Building a minibinder around a tryptophan on a PLAT domain

A tryptophan, with its broad two-ring side chain, sits on a strand of our target, a PLAT domain-containing protein. Around it lie more strands and loops bearing a mix of aromatic and charged residues.

The target sequence: MAIEWSTHVNTDFYGQDGDYKDNTEKVEFKSGREIEYLKNSLPKKKHTVNLWLKDTGTAKVDGKTEFQHFLDWYETTAKSGTVPCNLTDIITGSGTKQYKVKVTGWTGLRHKEVSLELTEA

The starting binder, 94 residues long: SLSDEEIKKLVEGMPMDALDKLADRIADFDRENYAKNIKAYSEKSAEGKERAERNKRIIRMKSILVEEQGKREEGEASEEDLKIIEEIMKDISQ

A model of the two together, with the target as the first chain:
Amino acid sequence: MAIEWSTHVNTDFYGQDGDYKDNTEKVEFKSGREIEYLKNSLPKKKHTVNLWLKDTGTAKVDGKTEFQHFLDWYETTAKSGTVPCNLTDIITGSGTKQYKVKVTGWTGLRHKEVSLELTEA
Amino acid sequence: SLSDEEIKKLVEGMPMDALDKLADRIADFDRENYAKNIKAYSEKSAEGKERAERNKRIIRMKSILVEEQGKREEGEASEEDLKIIEEIMKDISQ
């Protein structure tokens, strides 16, 4: 059964070059060695996205920052990425898809840029 | 429009409080435009191209802020800092 995203954490995902859809379409004849083909017949898609979470000590809800809420949700509810989560379809911006959310890292101090891998379930 | 280097120079003297305020402004702007940006990308229109370019600038700003916050000390934003923040936001929202 899919879980829901934390009500304390935003879902404003973004890609590194401003269009996260480009991270999932790779068609290159010359490279031959790495072909990722998203047009009509691809395997389950993975999306590499970022999320920008506030982690200032003065901005807490229920005693936690947005980043702390995210980590708690990730570890306890999402089981560190093993449980599918309902999210708006990140390609079309409408409708619901299920994604397994995997944290691959983060940087920053008071605002964390959290790197995520979203795998369509 | 302002380049990444120009923005870095504008924020170079800001204390942490000023950077936090700028980061909040960026986050609010991005949230207010998120759904419109997604729809515009899929339409591949002139508006969609404009929004895609603006979104790239916002993403670059987020990366700059992550880096610059690691270099700052505590301190309160000055009125000059607030004016610079408004200039940056005007540039980004164009």

Every structure and binding outcome here comes from a predictive model, and none has been measured.

The binder meets the target mainly with its second and third helices. Its A23, I26 and A27 on helix 2, and K62 and L65 on helix 3, gather around that tryptophan, W52. Nearby, binder D20 and D24 form salt bridges with target R110 and K54, respectively. Each trial makes replacements in the best design so far, the incumbent, and is compared with it.

Q: What does S63K+E73K do, placing lysines on helix 3 and in the loop after it?

A: It brings a predicted gain, and both replacements carry forward. Binder S63 only grazes target E113, whereas the longer, positive K63 forms a salt bridge with it. Position 73 has no lasting target contact either way, and binder E74 loses its bridge to target R110. The new charge pair is a plausible cause, though neither replacement is tested alone.

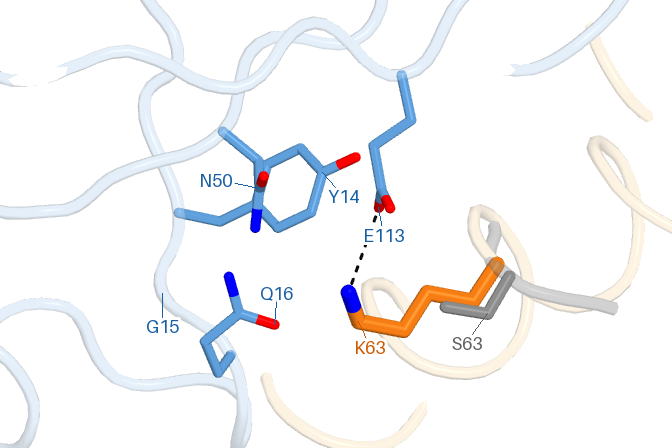
S63K beside target Y14, N50 and E113, with the old side chain in gray, the new one in orange and target residues in blue. Only one of the repeated predictions is pictured each time, with dashes for its possible hydrogen bonds; the text goes by what most predictions agree on, which may be fewer bonds.

Q: How does K63L+G70L, both on helix 3, fare?

A: Predicted affinity falls sharply. Leucine cannot keep the salt bridge to target E113, and it adds bulk where glycine skims target L109. The binder shifts, leaving L63 and L70 by target I35 and F29, outside the original site. Either the lost charge or the added bulk could be responsible.

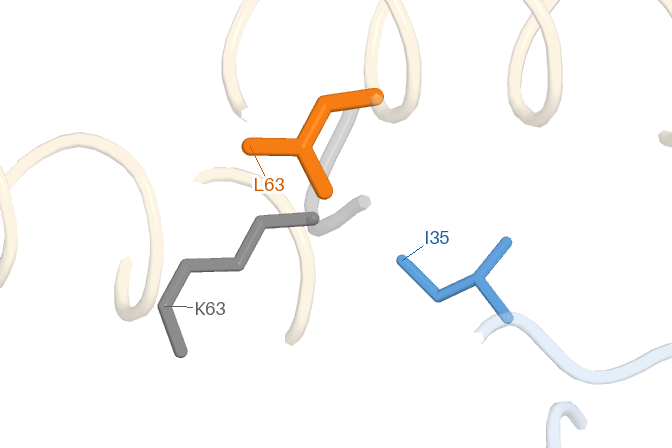
K63L near target I35, with the old binder laid onto the new pose.

Q: What about G70E on its own?

A: This variant is predicted to bind far more weakly. The glutamate makes only glancing contact with target G108, and the binder moves. Its I26 and L65 leave target W52, and its Q69 loses a hydrogen bond to target H111. Together with the leucine trial, this suggests that there is little room for a side chain at 70.

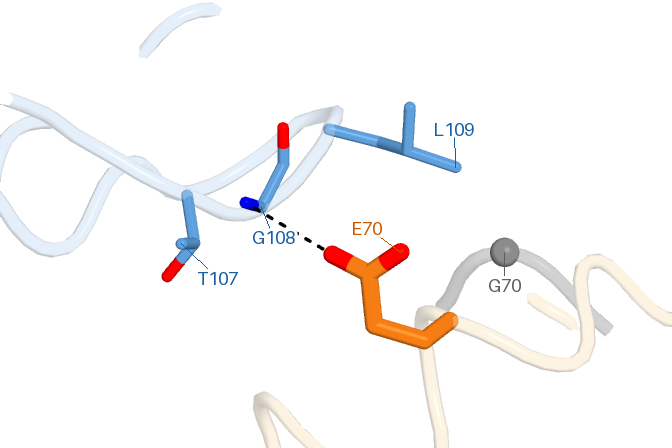
G70E beside target T107, G108 and L109.

Q: What happens with I26V on helix 2?

A: Predicted affinity is about the same, and the incumbent stays. Valine is one carbon smaller and only brushes target W52, where isoleucine rests against it. That particular contact seems to contribute little.

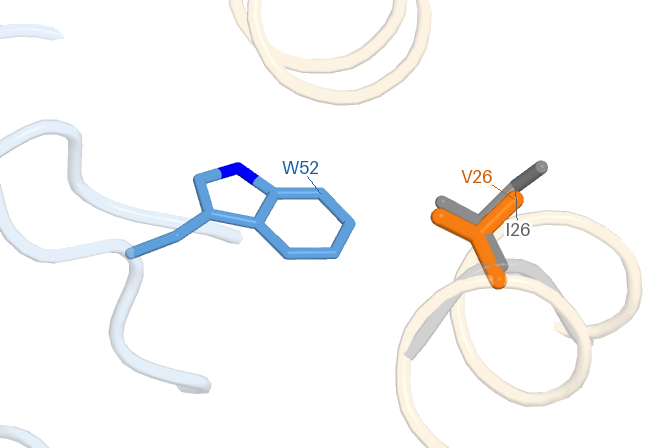
I26V beside target W52.

Q: How does the binder respond to K62L+Q69N on helix 3?

A: It underperforms badly in silico. In the incumbent, K62 lies against target Y14 and W52, while Q69 hydrogen bonds with target H111, including its backbone. Both replacements shorten the side chain, and leucine also removes a charge. Lost reach is a reasonable guess, but the variant cannot be placed reliably on the target, so its contacts are unknown.

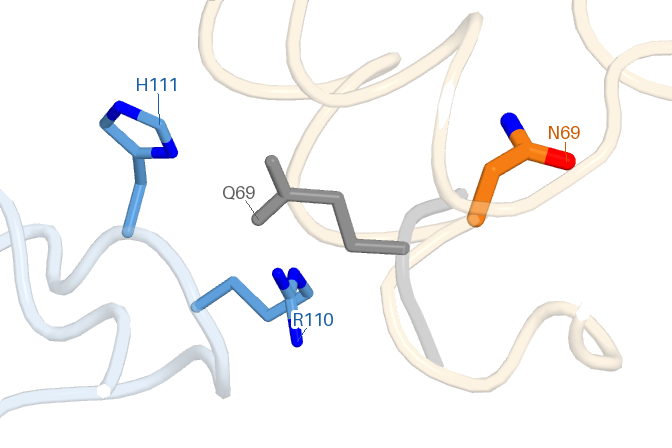
Q69N near target R110 and H111, with the variant laid onto the earlier design's pose.

Q: What does K62W do by itself?

A: The predicted loss is large, and again no dependable binding arrangement emerges. Lysine offers a slim, flexible chain and a positive tip, both generally good partners for aromatic rings such as target Y14 and W52. A rigid, neutral tryptophan probably cannot fill the same role. This time the loss can be traced to position 62 alone.

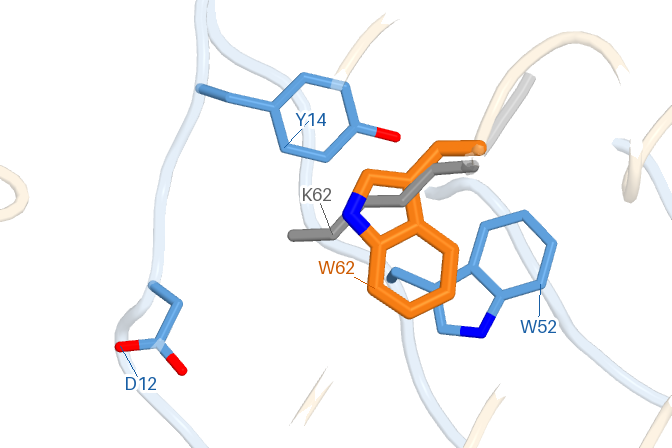
K62W beside target D12, Y14 and W52.

Q: Where does D20P+Y41H, on helix 2, lead?

A: To a steep fall in predicted affinity. Proline still touches target R110 but gives up the aspartate's salt bridge, and it tends to disturb helices. At binder position 41, a hydrogen bond to target D19 gives way to contact with target K21 and D22. The pose changes, and new links from binder M16 and D17 to target R110 apparently do not compensate. Either replacement could account for the fall.

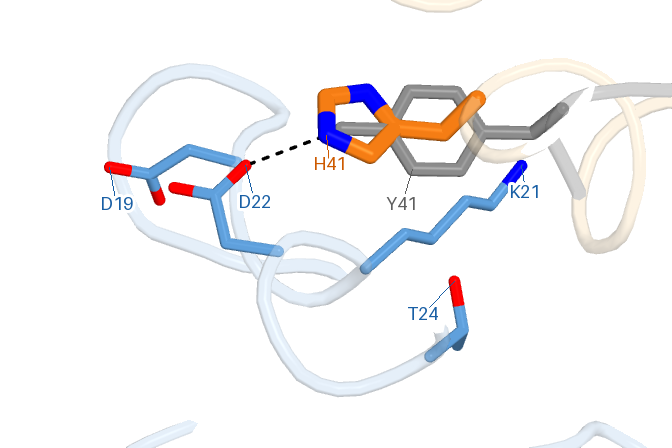
Y41H beside target D19, K21, D22 and T24.

Q: What comes of D30G+Y34N, also on helix 2?

A: The variant roughly ties in silico and is not kept. Glycine removes a negative charge that sits close to the likewise negative target D12. Meanwhile, asparagine trades the tyrosine's packing against D12 for a light touch on target D12 and F13, and the pose shifts. A benefit and a cost may cancel, or both positions may matter little.

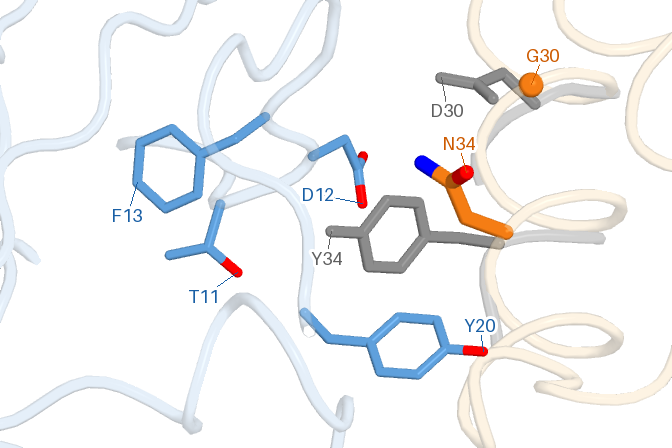
Y34N and D30G near target T11, D12, F13 and Y20.

Q: How does A23M on helix 2 compare?

A: It is predicted to bind more tightly and becomes the incumbent. Methionine meets the same target residues as alanine, W52 and H111, but its long, flexible side chain probably fills the space by their rings better. As the binder resettles, its D20 and D24 gain hydrogen bonds to H111, while its Q69 loses one and its L65 leaves W52.

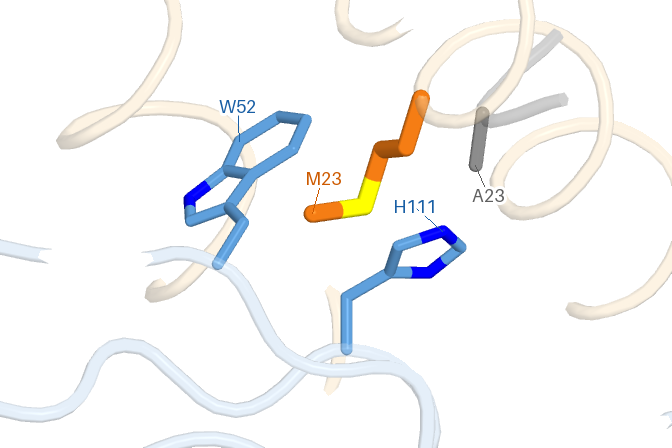
A23M beside target W52 and H111.

Q: What does D24L do at the neighbouring position?

A: Predicted affinity drops a long way. The aspartate makes a salt bridge with target K54 and a hydrogen bond with target H111. Leucine can make neither and finds no stable partner, and the binder slips into a different pose. This spot appears to call for polar, preferably negative, chemistry.

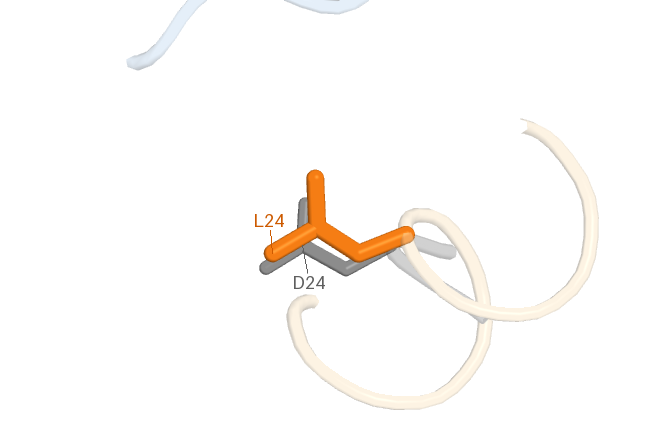
D24L with the old binder laid onto the new pose and no target residue close enough to be drawn.

Q: What about A27M+V66I, on helices 2 and 3?

A: The pair outperforms the incumbent in silico, and both replacements are kept. Binder M27 sits against target W52, as the alanine does. I66 retains valine's contacts with target W52, T107 and E113 and extends to H111 and K112. Binder L65 also returns to W52, and binder Q69 gains a hydrogen bond to the backbone of target L109. Fuller hydrophobic packing is the likely reason, though each replacement's share is unknown.

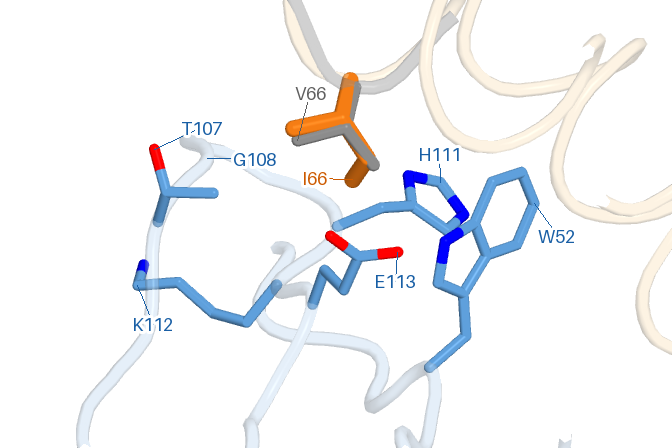
V66I among target W52, T107, H111, K112 and E113.

Q: What happens when M23Y+M27W puts aromatic rings on helix 2?

A: A heavy predicted loss follows. Both methionines lie against target W52, with M23 also meeting target H111, but the variant has no trustworthy placement to inspect. Since alanine and methionine are both accommodated at these positions, one or both rings may simply be too wide and stiff.

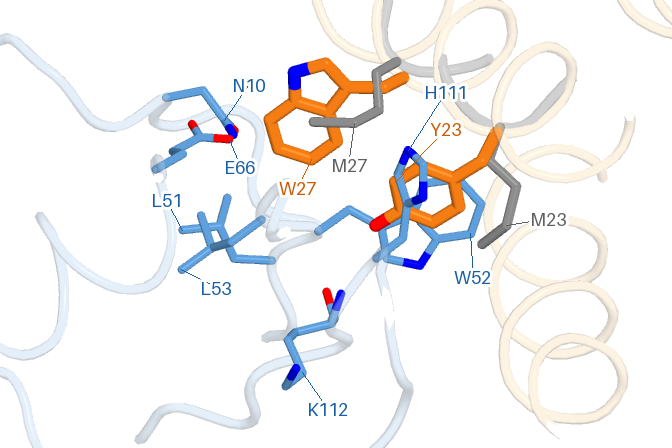
M27W and M23Y near target W52, L53 and H111, with the variant laid onto the earlier design's pose.

Q: How does A52Y+N55I, early in helix 3, turn out?

A: It is predicted to bind much more weakly. Neither original residue holds a steady contact in the incumbent. The new tyrosine hydrogen bonds with target D19, and the isoleucine leans on target Y20. Elsewhere, however, binder I26, Y34 and I38 lose their packing against target W52, F13 and T92, respectively. New contacts at the edge may come at the expense of the existing fit.

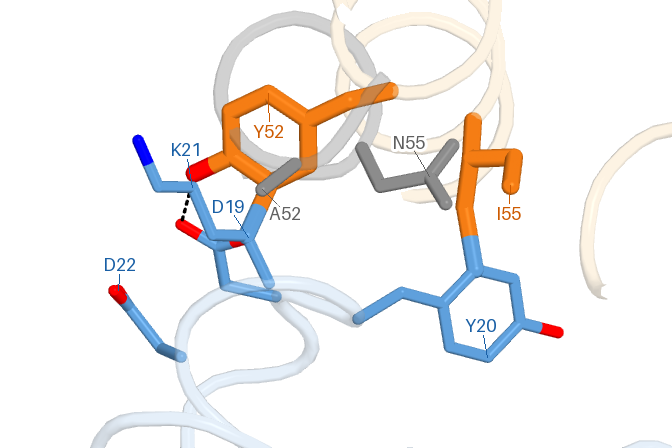
A52Y and N55I beside target D19, Y20, K21 and D22.

Q: What is the effect of K62M+Q69V on helix 3?

A: Predicted affinity falls, though less drastically than in the earlier trials at these positions. Methionine keeps the contact with target W52 but loses target Y14. Valine still touches target L109, yet cannot reproduce glutamine's hydrogen bonds to the backbone of target L109, R110 and H111. The pose shifts, and either loss could explain the outcome.

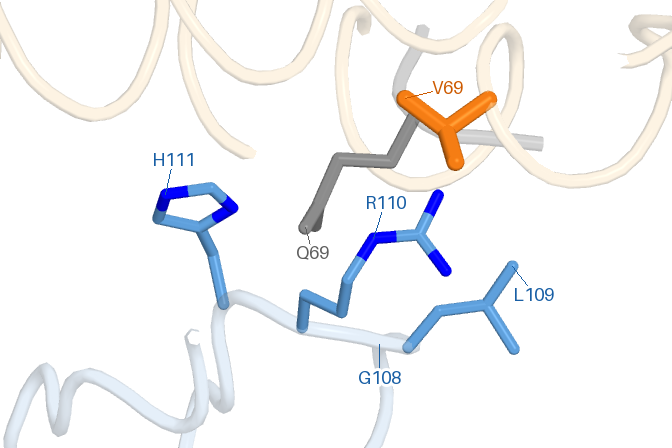
Q69V beside target G108, L109, R110 and H111.

Q: And K56R+K62R, exchanging lysines for arginines on helix 3?

A: It underperforms by a wide margin in silico. Binder position 56 goes from skimming target G18 to a salt bridge with target D19. R62 stays against target Y14 and W52 and adds a hydrogen bond to Y14. These local gains do not explain the result. The cost may lie elsewhere, since binder L65 and I66 both come away from W52.

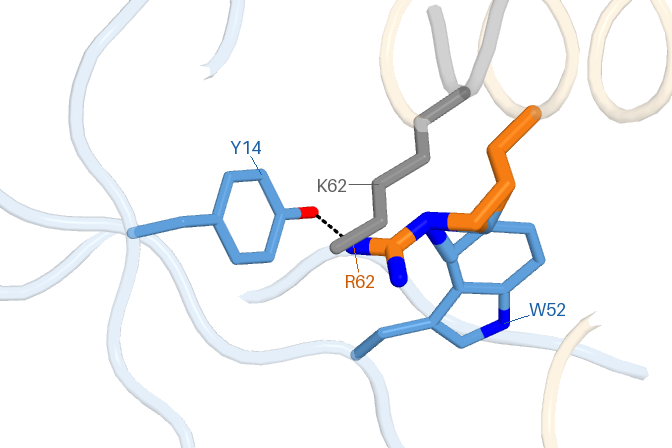
K62R beside target Y14 and W52.

Q: What does M16L on helix 2 change?

A: Predicted binding is essentially level, so the incumbent stands. Leucine rests on target R110 much as methionine does, suggesting that either hydrophobic side chain serves. Binder Q69 loses its hydrogen bond to the backbone of target L109 without evident cost.

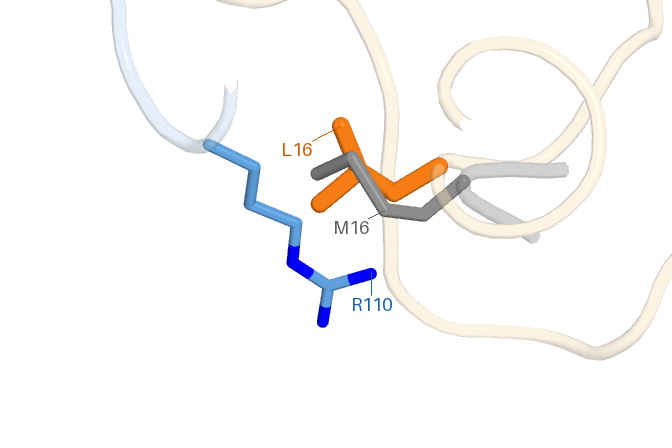
M16L beside target R110.

The best design overall carries A23M+A27M+S63K+V66I+E73K. It is predicted to bind far more tightly than the starting binder, and its interface is modelled with confidence.

Its sequence: SLSDEEIKKLVEGMPMDALDKLMDRIMDFDRENYAKNIKAYSEKSAEGKERAERNKRIIRMKKILIEEQGKRKEGEASEEDLKIIEEIMKDISQ

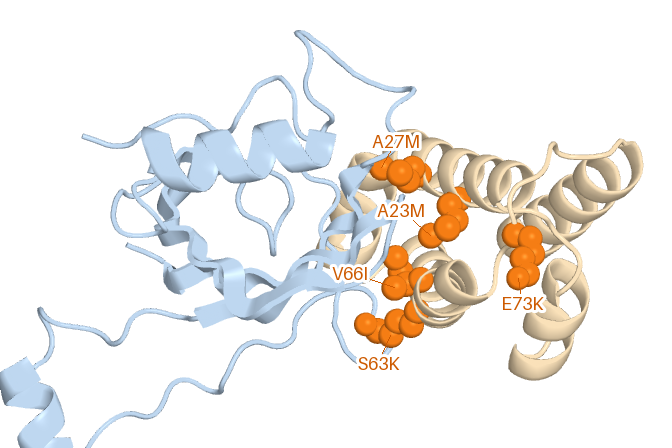
The whole final complex, with the target in pale blue, the binder in pale orange and side chains that differ from the start as orange spheres.

The predictions favor a close hydrophobic fit around target W52 and H111. Methionine at binder position 23 helps on its own, while methionine at 27 and isoleucine at 66 help as a pair. Lysine is the preferred residue at 62, against target Y14 and W52. Every variant that replaces it underperforms in silico, although only tryptophan is tested alone.

Around that core, the predictions favor matched polar partners. The clearest case is binder D24, facing target K54 and H111. Paired replacements give less direct support to binder D20 by target R110, binder K63 by target E113, and binder Q69 along the target backbone from L109 to H111. Binder positions 16, 26, 30 and 34 tolerate the replacements tried.

The changes to avoid, by the same predictions, are leucine or glutamate in place of the binder's glycine at 70, aromatic rings at 23 and 27 together, and hydrophobic replacements that erase a salt bridge. New contacts with target D19 and Y20 also look like a poor trade when packing around target W52 loosens with them.